Side-chain replacements in a minibinder against an HTH hxlR-type domain-containing protein

The starting design was a helical minibinder of 79 residues, modelled against an HTH hxlR-type domain-containing protein, which it met mainly through helices 1 and 3.

Target sequence: MVTKVSEYGICPFATTQRVLTGKWALVIIYQLSTGTKRFNELQRLIPGITQTILTRHLRQLENDKIVERKVYAEVPPRVEYSLTEMGRKFQGVLDAIENWGLEYIEILN

Starting design: SDAEKERRELFFLFLLFLVYQETYPEVKDPEMKKEWKRRLKELAEAFKNKASYEEIKRLVEELGKLVLKVEREVEAENQ

Binder helix 1 laid Phe11, Phe12, Leu15, Leu16 and Val19 across a largely hydrophobic target surface that included Trp24, Leu26, Val27 and Tyr30. Helix 3 ran beside the target's Ile46–Thr50 loop, helix 2 reached the target's C-terminal end, and several polar binder residues surrounded target Lys23. All structures and binding effects described here were predicted by computation, and none was measured. Each step made one replacement in the best design so far and was compared with that design.

(1) p.Leu16Tyr changed a helix 1 leucine that rested against target Val27 and Pro47. The variant scored far below the starting design and was discarded. No reliable binding pose emerged, possibly because the larger ring did not fit between the target's helix and loop.

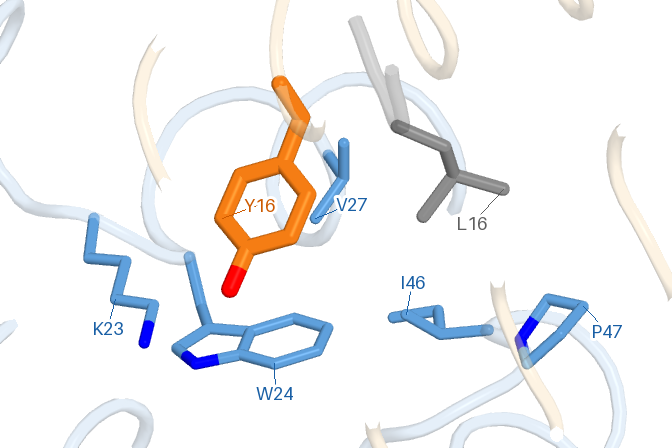
p.Leu16Tyr overlaid on the earlier pose, with the old side chain in gray, the new one in orange and target residues, including Val27 and Pro47, in blue. Each close-up shows one of several predicted models, with close polar atoms joined by dashes; a bond that most other predictions lack is treated as absent in the text.

(2) In helix 1, p.Glu26Gln neutralized a glutamate that formed a salt bridge with target Lys23. The result scored about level with the starting design and was not kept. Gln26 only grazed the lysine, and helix 3 lost contacts with target Trp24 and Thr52, suggesting that these interactions were individually modest.

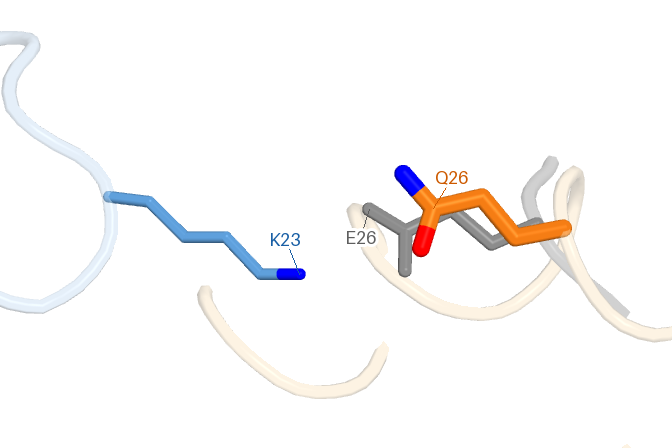
p.Glu26Gln beside target Lys23.

(3) p.Gly64Tyr added a side chain where helix 3 lightly brushed target Pro47 and Gly48. The modelled interface deteriorated sharply, and glycine was retained. The variant could not be placed with confidence; glycine probably allowed a close approach to the loop that tyrosine obstructed.

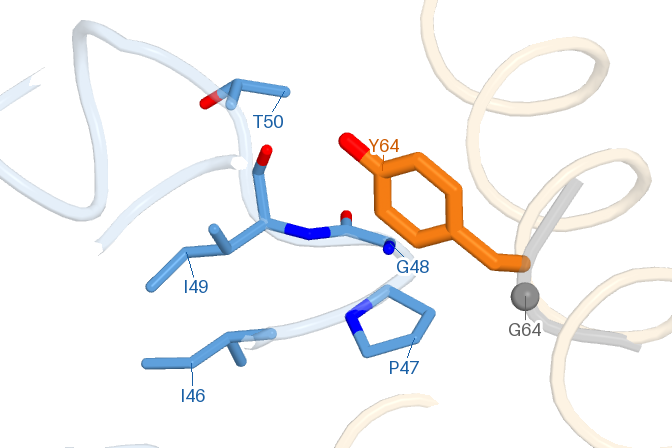
p.Gly64Tyr overlaid on the earlier pose, with target Ile46 to Thr50.

(4) Binder Leu68, in helix 3, lay against target Gly48 and Thr50 before the replacement p.Leu68Lys. The modelled interface was about as good as before, so leucine stayed. Lys68 kept only the Gly48 contact, its aliphatic stem perhaps standing in for leucine.

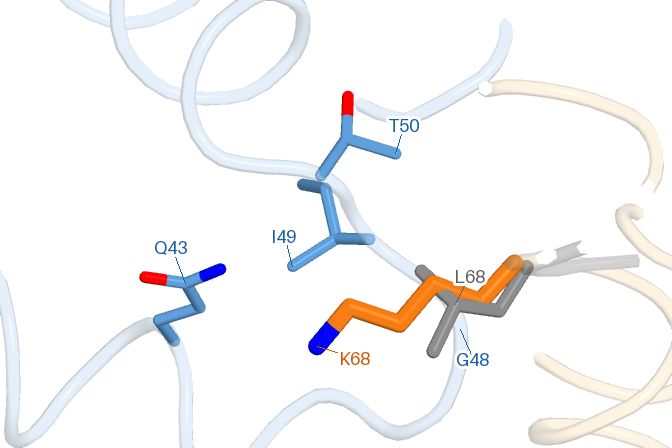
p.Leu68Lys with target Gln43, Gly48, Ile49 and Thr50.

(5) p.Glu26Lys reversed the charge of the helix 1 residue paired with target Lys23. It scored on a par with the starting design and was set aside. Lys26 sat near a like charge, while binder Arg8 and Tyr20 gained packing against target Tyr30 and Pro47, respectively. Together with step 2, this implied that charge at position 26 mattered little.

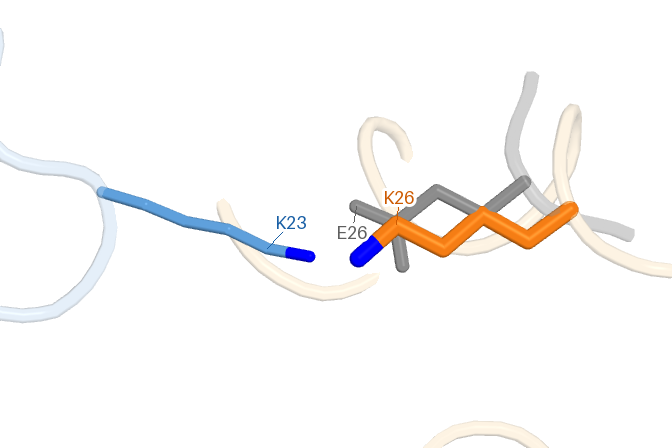
p.Glu26Lys beside target Lys23.

(6) p.Tyr20Ile removed the helix 1 tyrosine that hydrogen-bonded to the backbone of target Pro47. Scoring far below the starting design, the variant was dropped. Its pose was uncertain, plausibly because isoleucine had neither the reach nor the hydroxyl to anchor the loop.

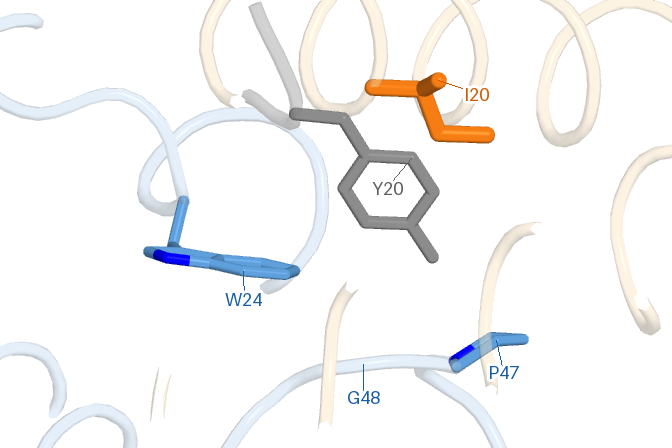
p.Tyr20Ile with target Trp24, Pro47 and Gly48.

(7) Near the end of helix 3, p.Glu75Arg replaced a glutamate that hydrogen-bonded to target Thr50 and touched both Thr50 and Thr52. The modelled interface deteriorated, and glutamate was kept. Arg75 bonded to Thr52 instead. Binder Leu15 and Glu71 gained packing, but Val67 lost target Trp24 and Glu71 its salt bridge with target Lys23. The longer, positive side chain may have unsettled the seating of helix 3.

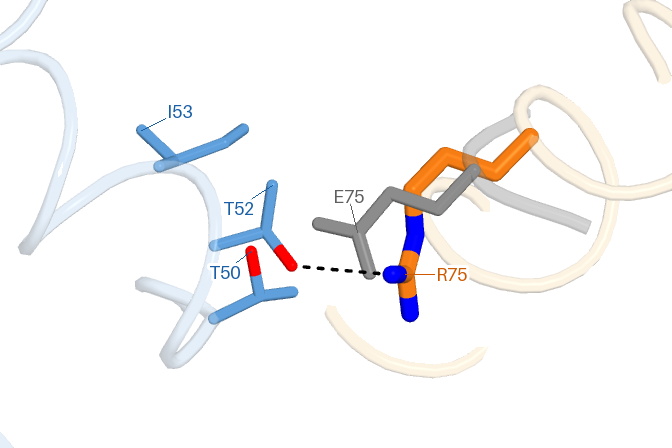
p.Glu75Arg with target Thr50, Thr52 and Ile53.

(8) p.Phe11Tyr added a hydroxyl to the helix 1 ring lodged against target Tyr30, Ile97 and Glu98. This variant scored far below the starting design and was rejected. No dependable pose was obtained; one possible cause was burial of the hydroxyl without a hydrogen-bonding partner.

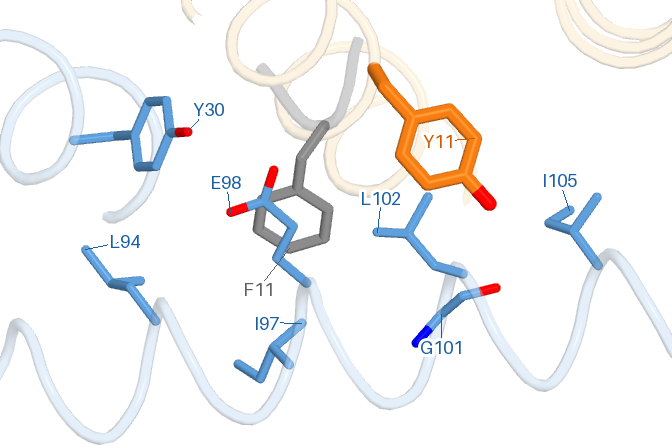
p.Phe11Tyr among target residues including Tyr30, Ile97 and Glu98.

(9) p.Tyr20Gln put a flexible amide in place of the helix 1 ring whose hydroxyl reached the target Pro47 backbone. A large deterioration of the modelled interface followed, and tyrosine remained. As with isoleucine, the binder had no well-defined placement. Polarity alone seemed insufficient without the length and rigidity of tyrosine.

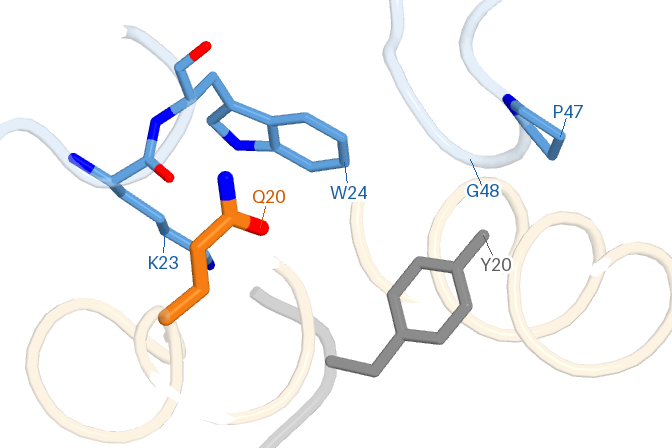
p.Tyr20Gln overlaid on the earlier pose, with target Lys23, Trp24, Pro47 and Gly48.

(10) p.Leu68Tyr exchanged the helix 3 leucine on target Gly48 and Thr50 for an aromatic residue. The modelled interface improved, and the variant became the best design so far. Tyr68 touched the same residues, and binder Arg72 now also met Thr50. A flat ring probably covered the exposed backbone around the glycine better than leucine or lysine had.

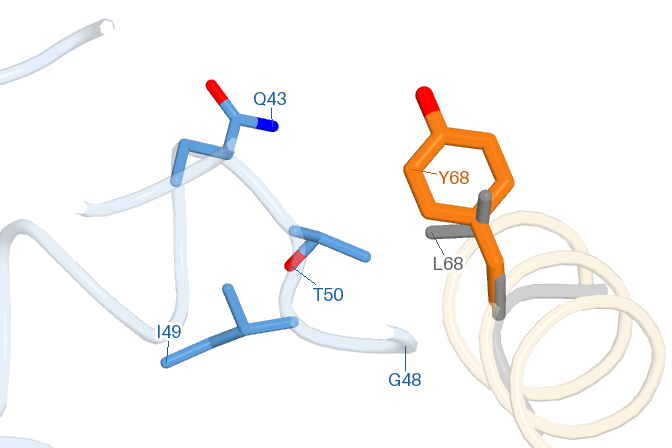
p.Leu68Tyr with target Gln43, Gly48, Ile49 and Thr50.

(11) With binder Tyr68 carried forward, p.Phe11Trp enlarged the helix 1 ring, which now contacted target Tyr30 and Glu98. The variant scored about the same as the best design so far and was not adopted. Trp11 held both contacts and reached target Ile97. This tolerance suggested that the hydroxyl, more than size, had been the difficulty in step 8, although the parent designs differed.

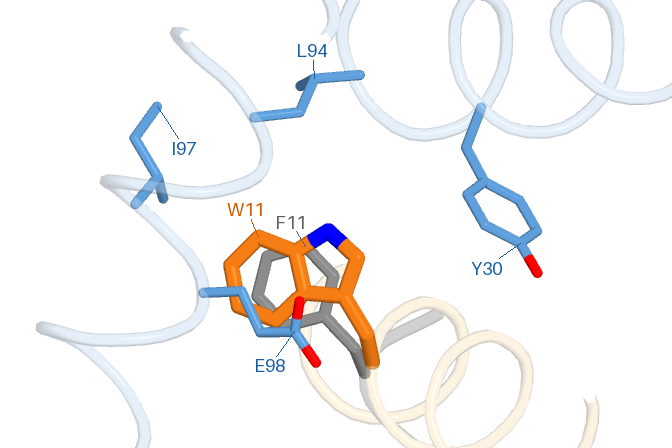
p.Phe11Trp with target Tyr30, Leu94, Ile97 and Glu98.

(12) p.Val67Trp replaced a small helix 3 residue nestled against target Trp24 and Gly48. The modelled interface deteriorated greatly, so valine stayed. Trp67 kept both partners and binder Thr23 and Glu71 gained packing, but Glu71 lost its salt bridge with target Lys23 and Arg72 left target Thr50. The indole may have been too bulky for helix 3 to settle against the loop.

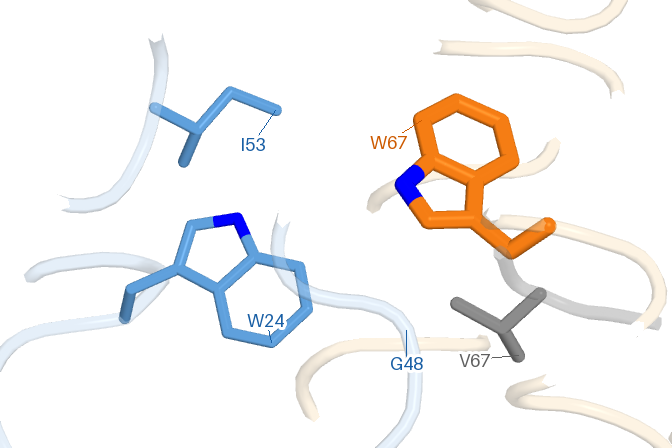
p.Val67Trp with target Trp24, Gly48 and Ile53.

(13) p.Leu16Tyr was repeated in the Tyr68 design, where the leucine still touched target Val27 and Pro47. It scored far below the best design so far and was discarded. Tyr16 retained those contacts, added target Trp24 and hydrogen-bonded to the Pro47 backbone, while binder Tyr20 lost its own bond there. The added contacts apparently came at the cost of crowding a snug site.

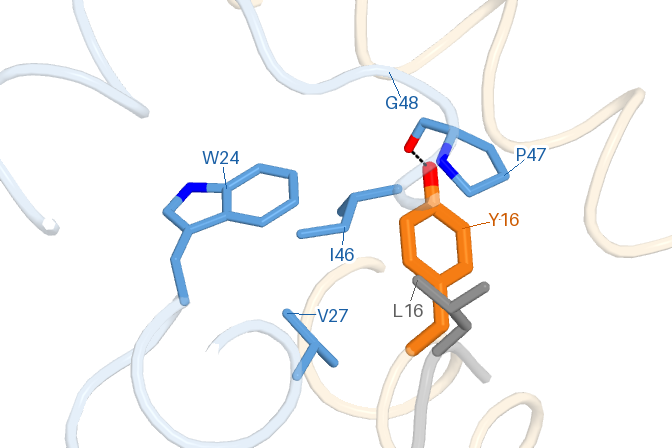
p.Leu16Tyr with target Trp24, Val27 and Ile46 to Gly48.

(14) In helix 3, p.Glu71Lys reversed the charge of a residue that formed a salt bridge with target Lys23 and leaned on target Ile53. The modelled interface neither improved nor deteriorated appreciably, and glutamate was retained. Lys71 still met Ile53. Binder Thr23 and Glu26 lost their bonds to Lys23, while Tyr20 gained packing against target Pro47. The polar network thus appeared dispensable, making the lost salt bridge an unlikely sole explanation for steps 7 and 12.

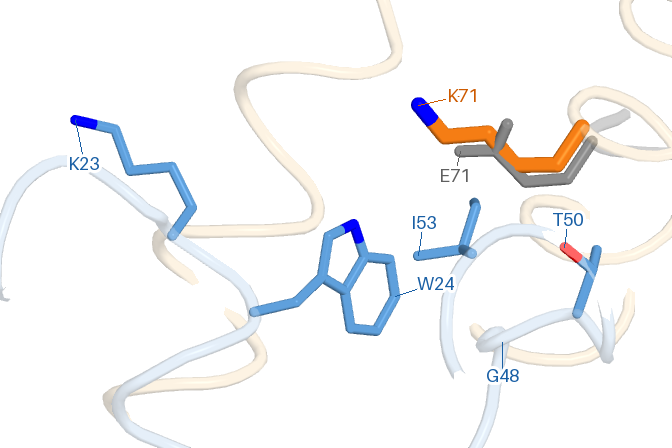
p.Glu71Lys with target residues including Lys23 and Ile53.

(15) p.Arg8Lys altered a helix 1 arginine that made a backbone hydrogen bond with target Tyr30 and, in this design, a salt bridge with target Asp95. The variant scored roughly level with the best design so far and was not kept. Lys8 barely reached either residue, so these bonds probably contributed little, as is common where water competes for polar groups.

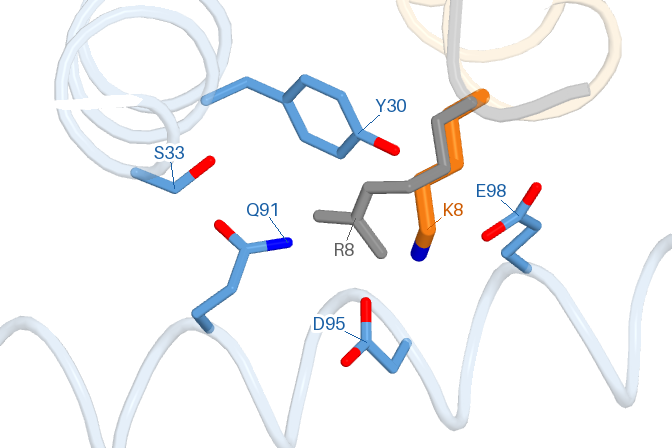
p.Arg8Lys with target residues including Tyr30 and Asp95.

(16) p.Trp36Tyr changed a helix 2 residue that had no consistent contact with the target. The variant scored above the best design so far and took its place. Tyr36 made no lasting target contact either, so the contacts did not explain the gain; an effect on the binder's own helix packing was one possibility.

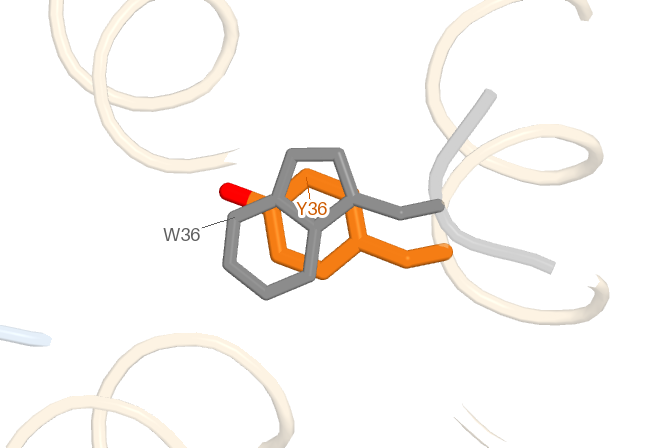
p.Trp36Tyr, with no target residue near enough to be drawn.

(17) In the design carrying Tyr36 and Tyr68, p.Glu71Asp shortened the helix 3 side chain that engaged target Lys23 and Ile53. The modelled interface held about steady, and the replacement was not adopted. Asp71 touched Ile53 but formed no salt bridge, again suggesting that this charge pair was optional.

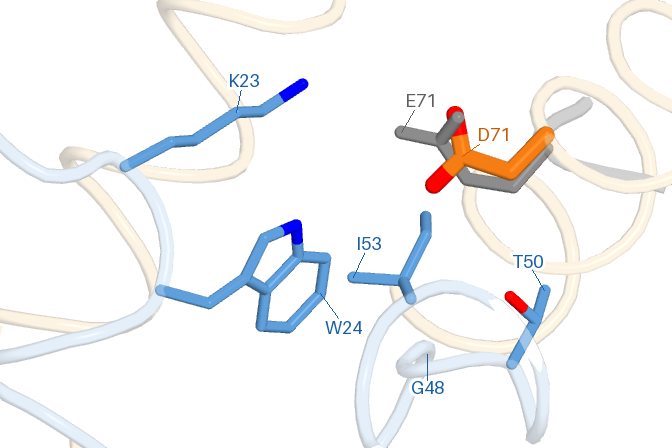
p.Glu71Asp with target residues including Lys23 and Ile53.

(18) p.Leu16Phe introduced a nonpolar ring where the helix 1 leucine met target Val27 and Pro47. The variant scored far below the best design so far and was dropped. The pose shifted, leaving Phe16 against target Lys23 and Trp24. Helix 1 gained some contacts but lost others, including those of Phe12 with target Gln31 and Leu15 with target Leu26. Since tyrosine had fared similarly, aromatic bulk was the likely common cause.

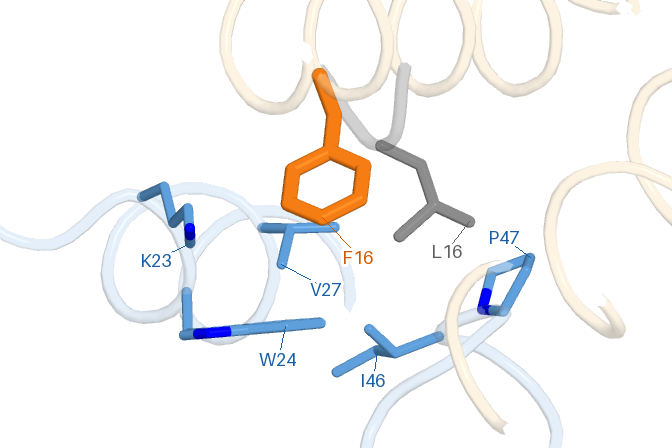
p.Leu16Phe with target Lys23, Trp24, Val27, Ile46 and Pro47.

(19) p.Tyr68His reduced the size of the helix 3 ring lying over target Gly48 and Thr50. It scored about even with the best design so far, and tyrosine stayed. His68 preserved both contacts, consistent with a planar side chain mattering more than the tyrosine hydroxyl.

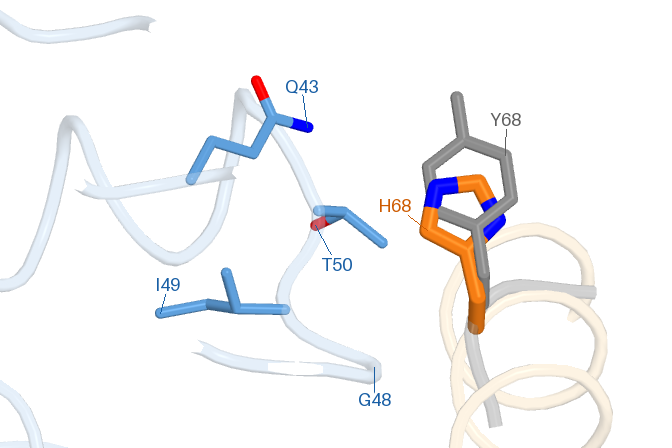
p.Tyr68His with target Gln43, Gly48, Ile49 and Thr50.

The best design overall was p.Trp36Tyr/p.Leu68Tyr, reached in step 16. It scored far above the starting design, and its interface was predicted with confidence.

Final design: SDAEKERRELFFLFLLFLVYQETYPEVKDPEMKKEYKRRLKELAEAFKNKASYEEIKRLVEELGKLVYKVEREVEAENQ

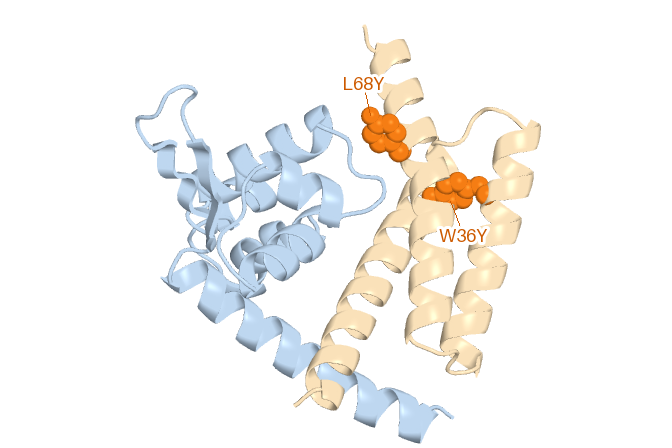
The final complex, with the target in pale blue, the binder in pale orange and the p.Trp36Tyr/p.Leu68Tyr side chains as orange spheres.

Taken together, the predictions favored a hydrophobic helix 1 face, formed by binder Phe11, Phe12, Leu15, Leu16 and Val19, with a close fit to the target's Ile46–Thr50 loop; positions 12, 15 and 19 were implicated by contacts alone. In the binder, they favored phenylalanine or tryptophan at 11, leucine at 16, and tyrosine at 20 to reach the target Pro47 backbone. Helix 3 fared best with small residues at 64 and 67, a flat ring at 68 over target Gly48 and Thr50, and glutamate at 75. Away from the interface, tyrosine was preferred to tryptophan at 36. The salt bridges from binder positions 8, 26 and 71 could each be lost at little predicted cost. The changes to avoid, according to the models, were aromatic bulk at 16, 64 or 67, tyrosine at 11, loss of Tyr20, and arginine at 75.